# Nanobody variants at the interface with a ParE toxin

The target was the ParE toxin of the ParDE type II toxin-antitoxin system from Actinomyces.

Target sequence: MRSYVVRYLPRAQQELADAGLSVLEVSGDVDSAVRTVRHIVTVINSLSTMPSRHRVYTPSRSLSREYRYVRADQHLAFYWVDDESATVTVVRIIHVRADISRHLE

Starting nanobody, numbered sequentially along the chain: QVKLEESGGGLVQAGGSLRLSCAASGRTFSIFIMGWFRQTPGKERELVAAILWSDGRTHYADSVKGRFTISRDNAKSTVYLQMNSLKPEDTAVYYCAALDIFRPDAYWGPGTQVTVSS

Structure prediction before any mutation:
């Protein structure tokens, strides 16, 4: 079974921390914030094997890169797979309701 | 494992200032948020301020906005809480906390007493 190195772009690292901070702000509960971040990281770490098993992101712009995504509870992690370097790059970590919020406003 | 040690607490008059420090040592590379909490007897700990490890964005409880400033020194693995315009209501034990990606629970310091006299 081929193993991929999973890395995060700076923006995705920030968005992961933002997810934890958001839970901390709303709840005041450090344990809840830690659990939220750990769940996201656990799902993302599973991408070290068979990372191309998850859905490709559409709608497309004409992008130079193929994006895949995976759901971790209330967040989606968007990533690239580079088979030549055996690397998964996490590009964005976005709350699922962000799009619904925009649409309904 | 990460160890947190607070310093800078003490007795101060209302309107005065204190600066708390929290030094993190050990395997700190996976910490993503550090913050300050405070607790008075009979109450649960409450969030005072938090700072994102990677980019320095901050969050403050409403009761301290404009008076307290959290900051970080990356080279020393230390966070600070500058407390200005102190009020008797700020009297509490202040705890430093660090949230780690790989650990199920936060790391906590032993706490430092801040007492604000009128």
């Amino acid at each position: 079974m081929r193993s991929y190195v999973v890395r995060y772009l700076p923006r995705a690292q920030q968005e992961l921390a933002d997810a934890g901070l958001s839970v901390l702000e709303v709840s005041g509960d450090v344990d809840s914030a830690v659990r939220t971040v750990r769940h996201i990281v656990t799902v993302i770490n599973s991408l070290s094997t068979m990372p191309s098993r998850h859905r490709v992101y559409t709608p497309s712009r004409s992008l130079s890169r193929e994006y895949r995504y995976v759901r971790a509870d209330q967040h989606l992690a968007f990533y690239w797979v580079d088979d030549e370097s055996a690397t998964v790059t996490v590009v964005r970590i976005i709350h699922v309701r962000a799009d619904i919020s925009r649409h309904l406003e | 494992q990460v160890k947190l040690e607070e310093s800078g607490g003490g007795l101060v008059q209302a309107g005065g200032s204190l600066r708390l420090s929290c030094a993190a040592s050990g395997r700190t590379f996976s910490i993503f948020i550090m913050g300050w909490f405070r607790q008075t007897p009979g109450k649960e700990r409450e969030l005072v301020a938090a700072i994102l490890w990677s980019d320095g964005r901050t969050h403050y409880a409403d009761s301290v906005k404009g008076r307290f400033t959290i900051s970080r020194d990356n080279a020393k693995s230390t966070v600070y809480l500058q407390m200005n315009s102190l009020k008797p209501e700020d009297t509490a034990v202040y705890y430093c906390a660090a949230l780690d990606i790989f650990r199920p629970d936060a790391y906590w310091g032993p706490g430092t007493q801040v007492t604000v006299s009128s």

All structures were modeled, and the effects on binding are computed estimates that have not been tested experimentally.

## CDR3 and CDR2

The A50Y/I101D/P104E variant was predicted to be an impaired binder. In the starting design, nanobody A50 grazed target L21 and L24, I101 packed against target L16 and V41, and P104 rested on target R38. The variant could not be placed reliably. Burying a charge at 101 or crowding position 50 may have been costly, but the effects were not separated.

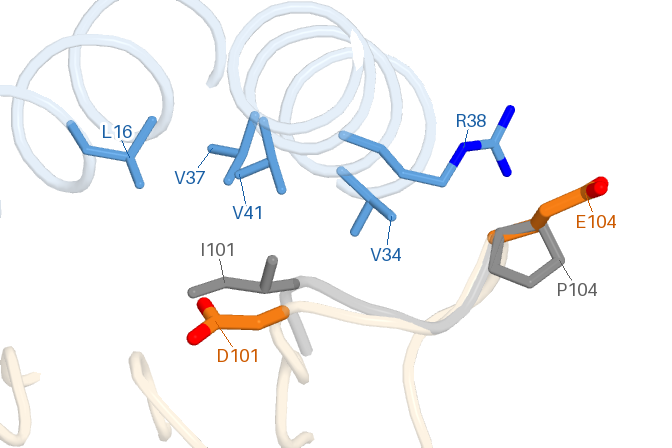
I101D and P104E near target L16, V34, V37, R38 and V41, with old side chains gray, new ones orange and target residues blue. Here and below, any dashes link polar atoms that lie close in one sampled model; only those that persist from model to model count as bonds in the text.

With F102N, predicted binding remained about level with the parent, still the starting design. The phenylalanine had only brushed target R38, and the asparagine made no consistent contact, suggesting that this side chain contributed little.

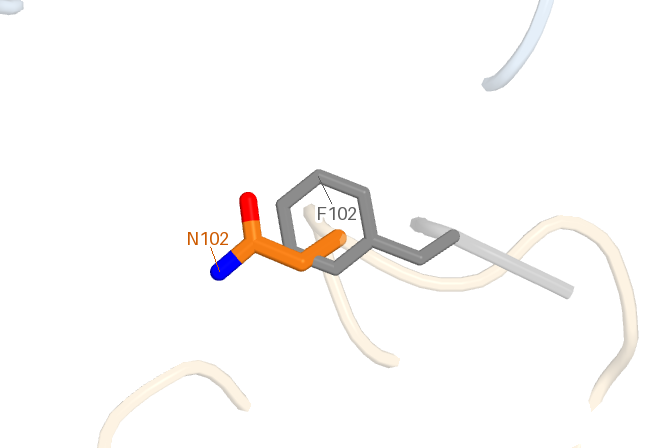
F102N, with no target residue close enough to be drawn.

S54G/D100E/I101V made little difference to modeled binding. Binder position 54 stayed in light contact with target Q14, and neither acid at 100 engaged the target consistently. The shorter V101 loosened its hold on target L16 and V41. Possibly in compensation, binder P104 gained packing on target V37 and a backbone hydrogen bond to target R38, which also formed a salt bridge with binder D105. The starting design was retained.

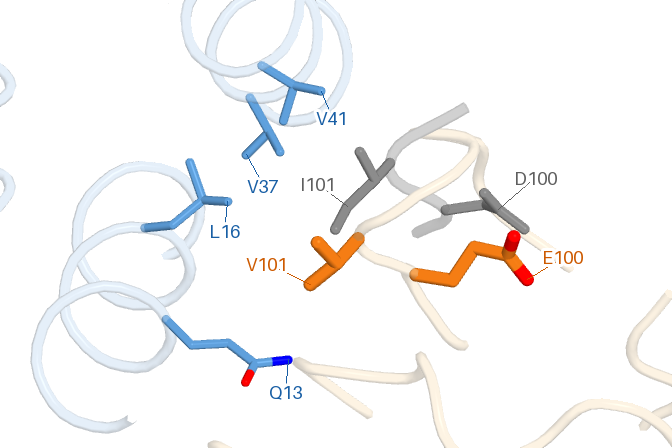
I101V and D100E near target Q13, L16, V37 and V41.

## The helical face opposite CDR1 and CDR2

The affinity of F32L/S54D/L99I was estimated to be far higher than that of the parent. Binder F32 had packed against target A17 and V37, whereas L32 lay against Q13, L16 and A17. I99 preserved the leucine's contacts with target V30 and V34, D54 had no stable contact, and binder I101 gained packing on target Y8. The reshaped aliphatic side chains may have fitted the helices better, although no mutation could be credited individually. This variant became the parent.

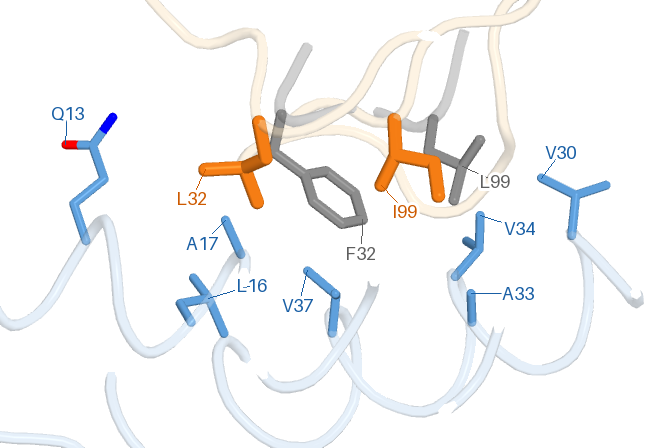
F32L and L99I near target Q13, L16, A17, V30, A33, V34 and V37.

Predicted binding stayed roughly where it was after R57I. The CDR2 arginine's salt bridge with target D18 gave way to a marginal contact with target L21. The ion pair appeared dispensable, perhaps because water competes well for exposed charges. The mutation was not kept.

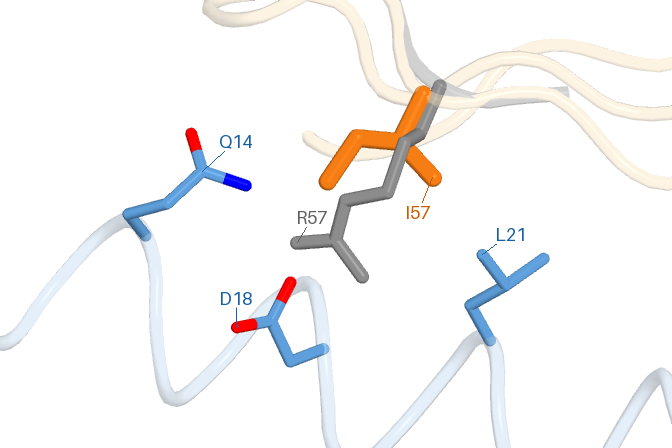
R57I near target Q14, D18 and L21.

## CDR3 against the target helices

P104M was judged a weaker binder in the modeling and was set aside. Proline had packed on target R38. Methionine kept that contact, reached target V41 and made a backbone hydrogen bond to R38, but binder I99 lost its packing on target V30. Proline's rigid ring may have held CDR3 in a shape that mattered more than the added contacts.

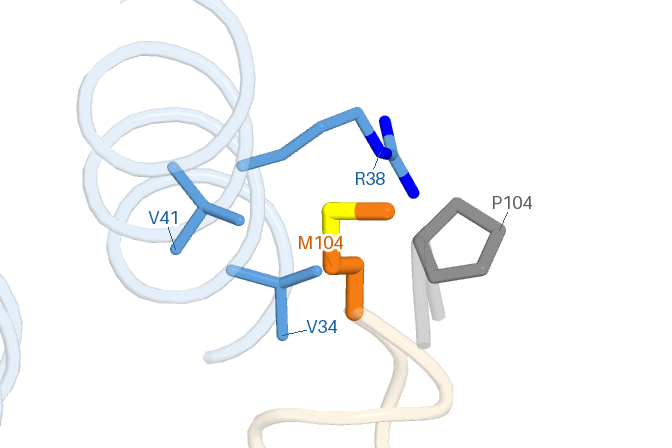
P104M near target V34, R38 and V41.

Relative to the parent, I101W improved predicted binding. Isoleucine had packed against target Y8 and L16, while tryptophan only skimmed Q13, L16 and V41, so its own contacts did not explain the result. The benefit may have been indirect: binder L32 and P104 both gained packing on target V37, and the P104 backbone formed a hydrogen bond with target R38. W101 was carried forward.

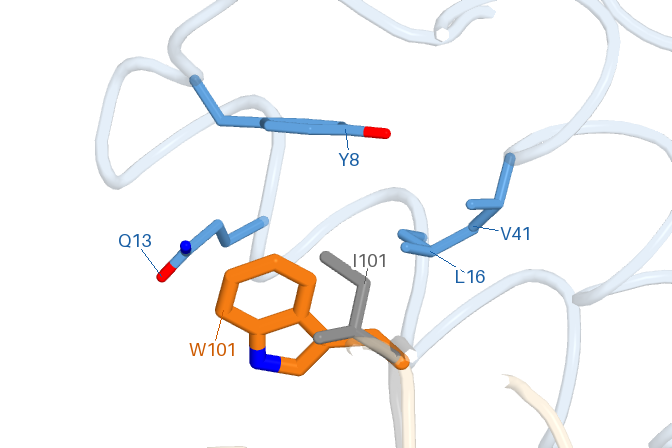
I101W near target Y8, Q13, L16 and V41.

A106P severely hurt modeled binding and was rejected. The alanine had lightly touched target V30 and V34, and no dependable binding geometry emerged for the variant. Proline restricts the backbone and removes its amide hydrogen, which may have distorted the base of CDR3.

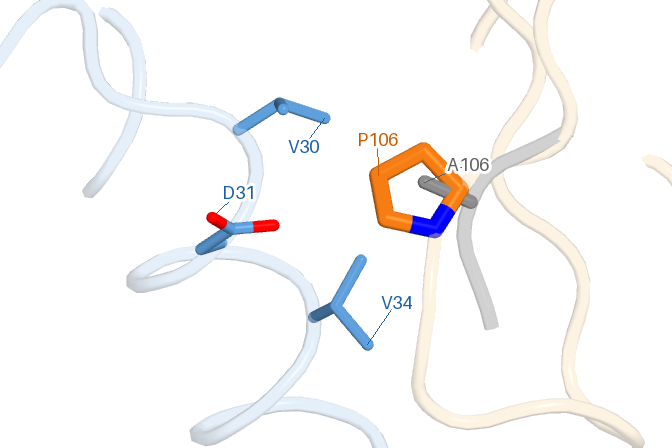
A106P near target V30, D31 and V34, with the variant laid onto the parent's pose.

## The regions around target D18 and V30

The estimated affinity of R57P was close to that of the parent, which was retained. Like isoleucine, proline gave up the salt bridge with target D18 and only grazed target L21. The like-charge proximity of binder D55 to target D18 also disappeared, which may have offset the loss.

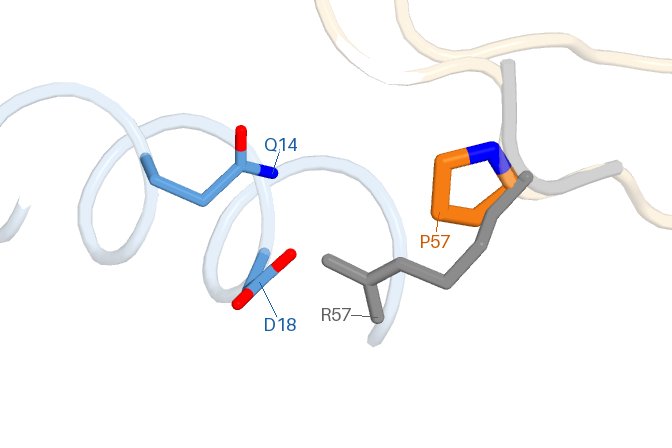
R57P near target Q14 and D18.

Predicted binding fell steeply with A106Y, and the mutation was dropped. Where alanine had made only light contact, tyrosine packed against target V30, D31 and V34 and formed a hydrogen bond with D31. These added contacts did not account for the decline. Together with A106P, the result suggested that this position needed a small residue that left the loop undisturbed.

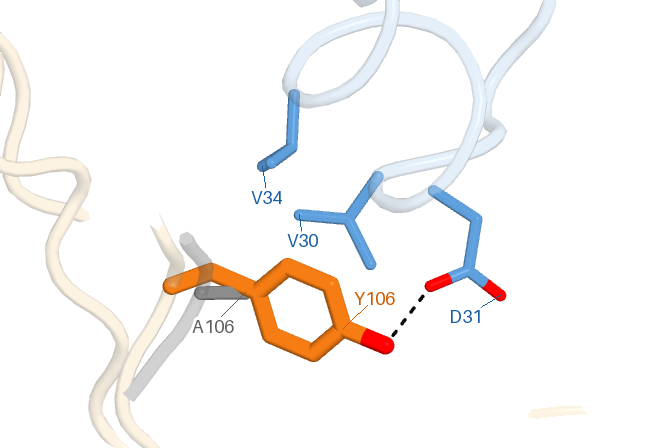
A106Y near target V30, D31 and V34.

I33R/R57S/D100T was predicted to be a greatly impaired binder and was not adopted. In the parent, binder I33 packed on target G20 and L21, R57 paired with target D18, and D100 brushed target V37. The variant's placement was uncertain. Because position 57 had tolerated other substitutions, forcing a charged arginine onto the nonpolar surface opposite position 33 was a plausible cause, though it was not tested alone.

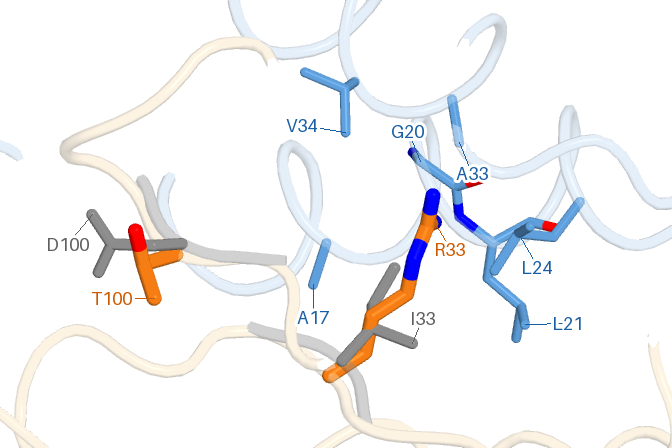
I33R and D100T near target A17, G20, L21, L24, A33 and V34, with the variant laid onto the parent's pose.

With I99T, computed binding deteriorated sharply, and isoleucine was kept. It had packed against target V30 and V34, whereas the threonine variant yielded no reliable complex. Threonine is also branched, but it is smaller and carries a hydroxyl group, probably a poor match for these valines.

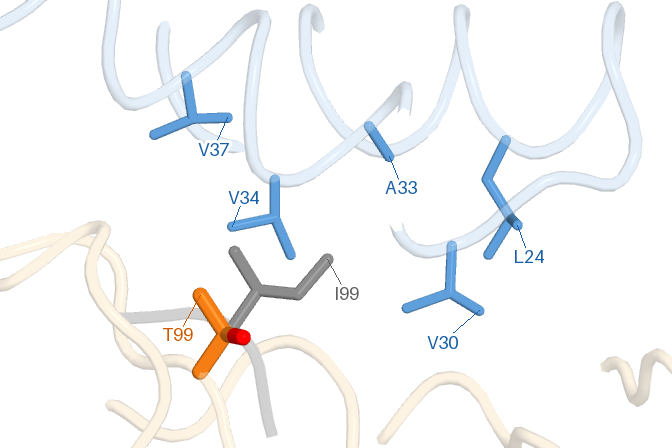
I99T near target L24, V30, A33, V34 and V37.

## The CDR2 edge and the CDR3 contacts

H59R left modeled binding essentially unaltered and was not carried forward. Histidine had packed on target E25. Arginine kept this contact, added a salt bridge to E25 and reached target L21. In the binder framework, F37 gained packing on target L24 while L47 lost it on target G28, and binder D55 no longer lay close to target D18. As at position 57, a salt bridge brought no evident net benefit.

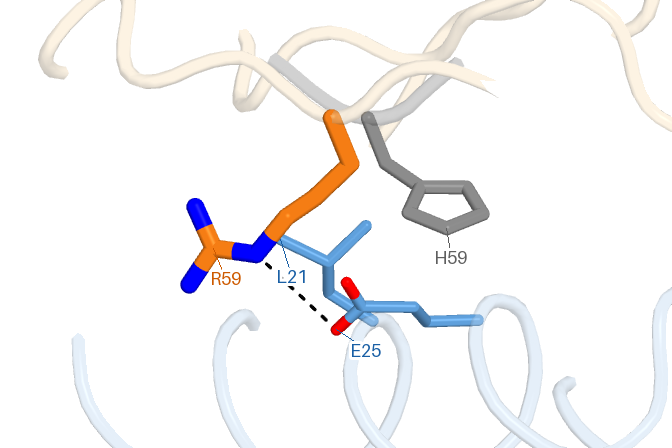
H59R near target L21 and E25.

The affinity of D54Y was estimated to be similar to that of the parent. Aspartate had made slight contact with target Q14, whereas tyrosine packed on Q13 and Q14 and formed a hydrogen bond with Q13. Binder W101 also gained packing on target Y8. Contacts at this polar edge apparently added little, and D54 was retained.

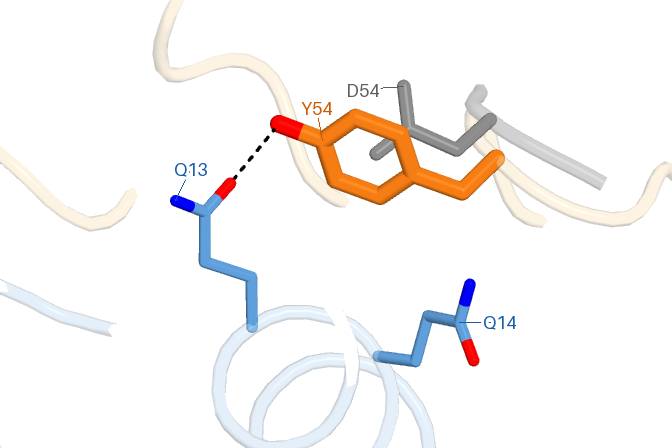
D54Y near target Q13 and Q14.

Predicted binding dropped substantially with D55E/R57L/I99V, and the variant was discarded. In the parent, binder D55 formed a hydrogen bond with target Q14 and lay near target D18, R57 paired with D18, and I99 packed on target V30 and V34. The variant could not be positioned with confidence. Shortening residue 99 may have left a gap, consistent with I99T, but a contribution from the CDR2 mutations could not be excluded.

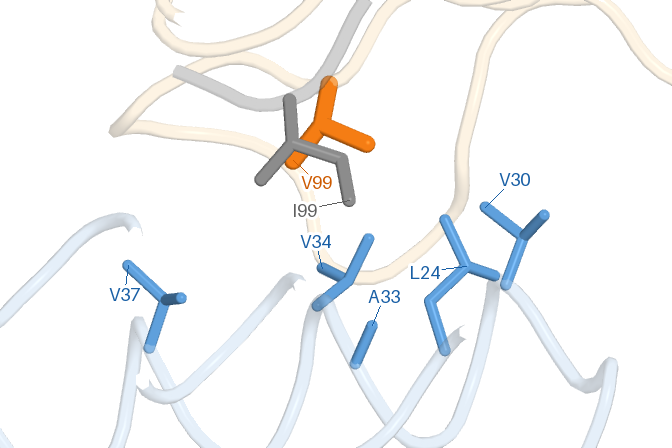
I99V near target L24, V30, A33, V34 and V37.

W101M was predicted to be an improved binder. Tryptophan had touched target Q13, L16 and V41 only lightly, while methionine packed against Y8, Q13 and L16. Its flexible, unbranched side chain probably adapted to this site better than a rigid ring. The mutation was kept.

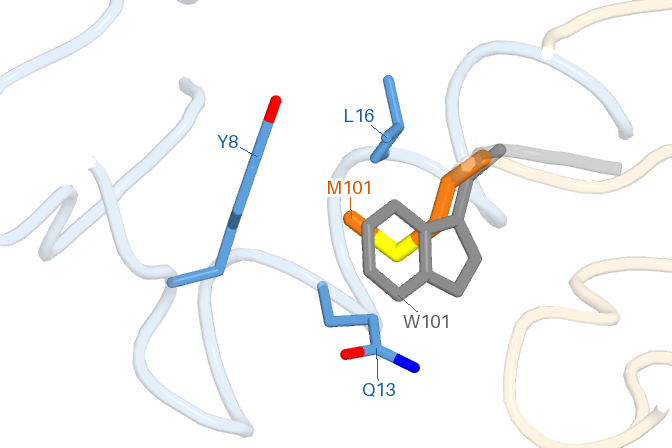
W101M near target Y8, Q13 and L16.

## The resulting design and the target's preferences

The best design carried F32L/S54D/L99I/I101M relative to the start. Its predicted binding was far better than that of the starting nanobody, and its interface was modeled with moderate confidence.

Final sequence: QVKLEESGGGLVQAGGSLRLSCAASGRTFSILIMGWFRQTPGKERELVAAILWDDGRTHYADSVKGRFTISRDNAKSTVYLQMNSLKPEDTAVYYCAAIDMFRPDAYWGPGTQVTVSS

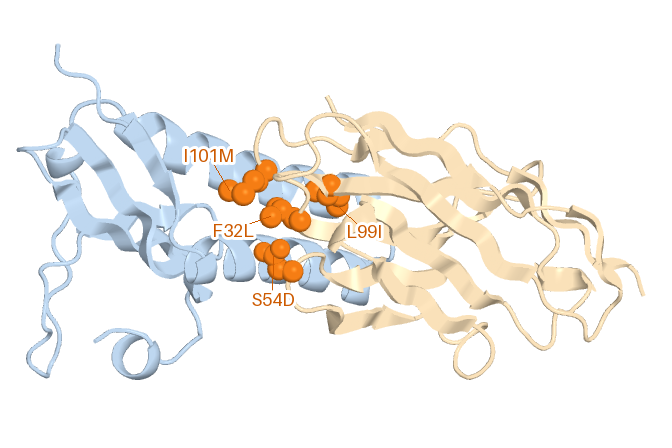
The whole final complex, with the target pale blue, the binder pale orange and side chains that differ from the start as orange spheres.

The predictions favored close nonpolar packing along the target's helices. Binder L32 covered target L16, A17 and V37, I33 covered G20, L21 and L24, and L52 lay against A17 and L21. Position 99 appeared to need a full-sized aliphatic residue against target V30 and V34, with binder framework residues F37 and W108 also resting on V30. At 101, methionine was preferred to tryptophan, and tryptophan to isoleucine. Proline was favored over methionine at 104, against target V37, R38 and V41, next to the salt bridge between binder D105 and target R38.

Binder positions 54, 57, 59 and 102 tolerated the single substitutions tried, and extra polar contacts there gave no clear predicted gain. The models argued for keeping alanine at 106 and against proline or a bulky ring there, as well as against a smaller, polar residue at 99. Less certainly, because the evidence came from combined mutations, they also disfavored charges at 33 and 101.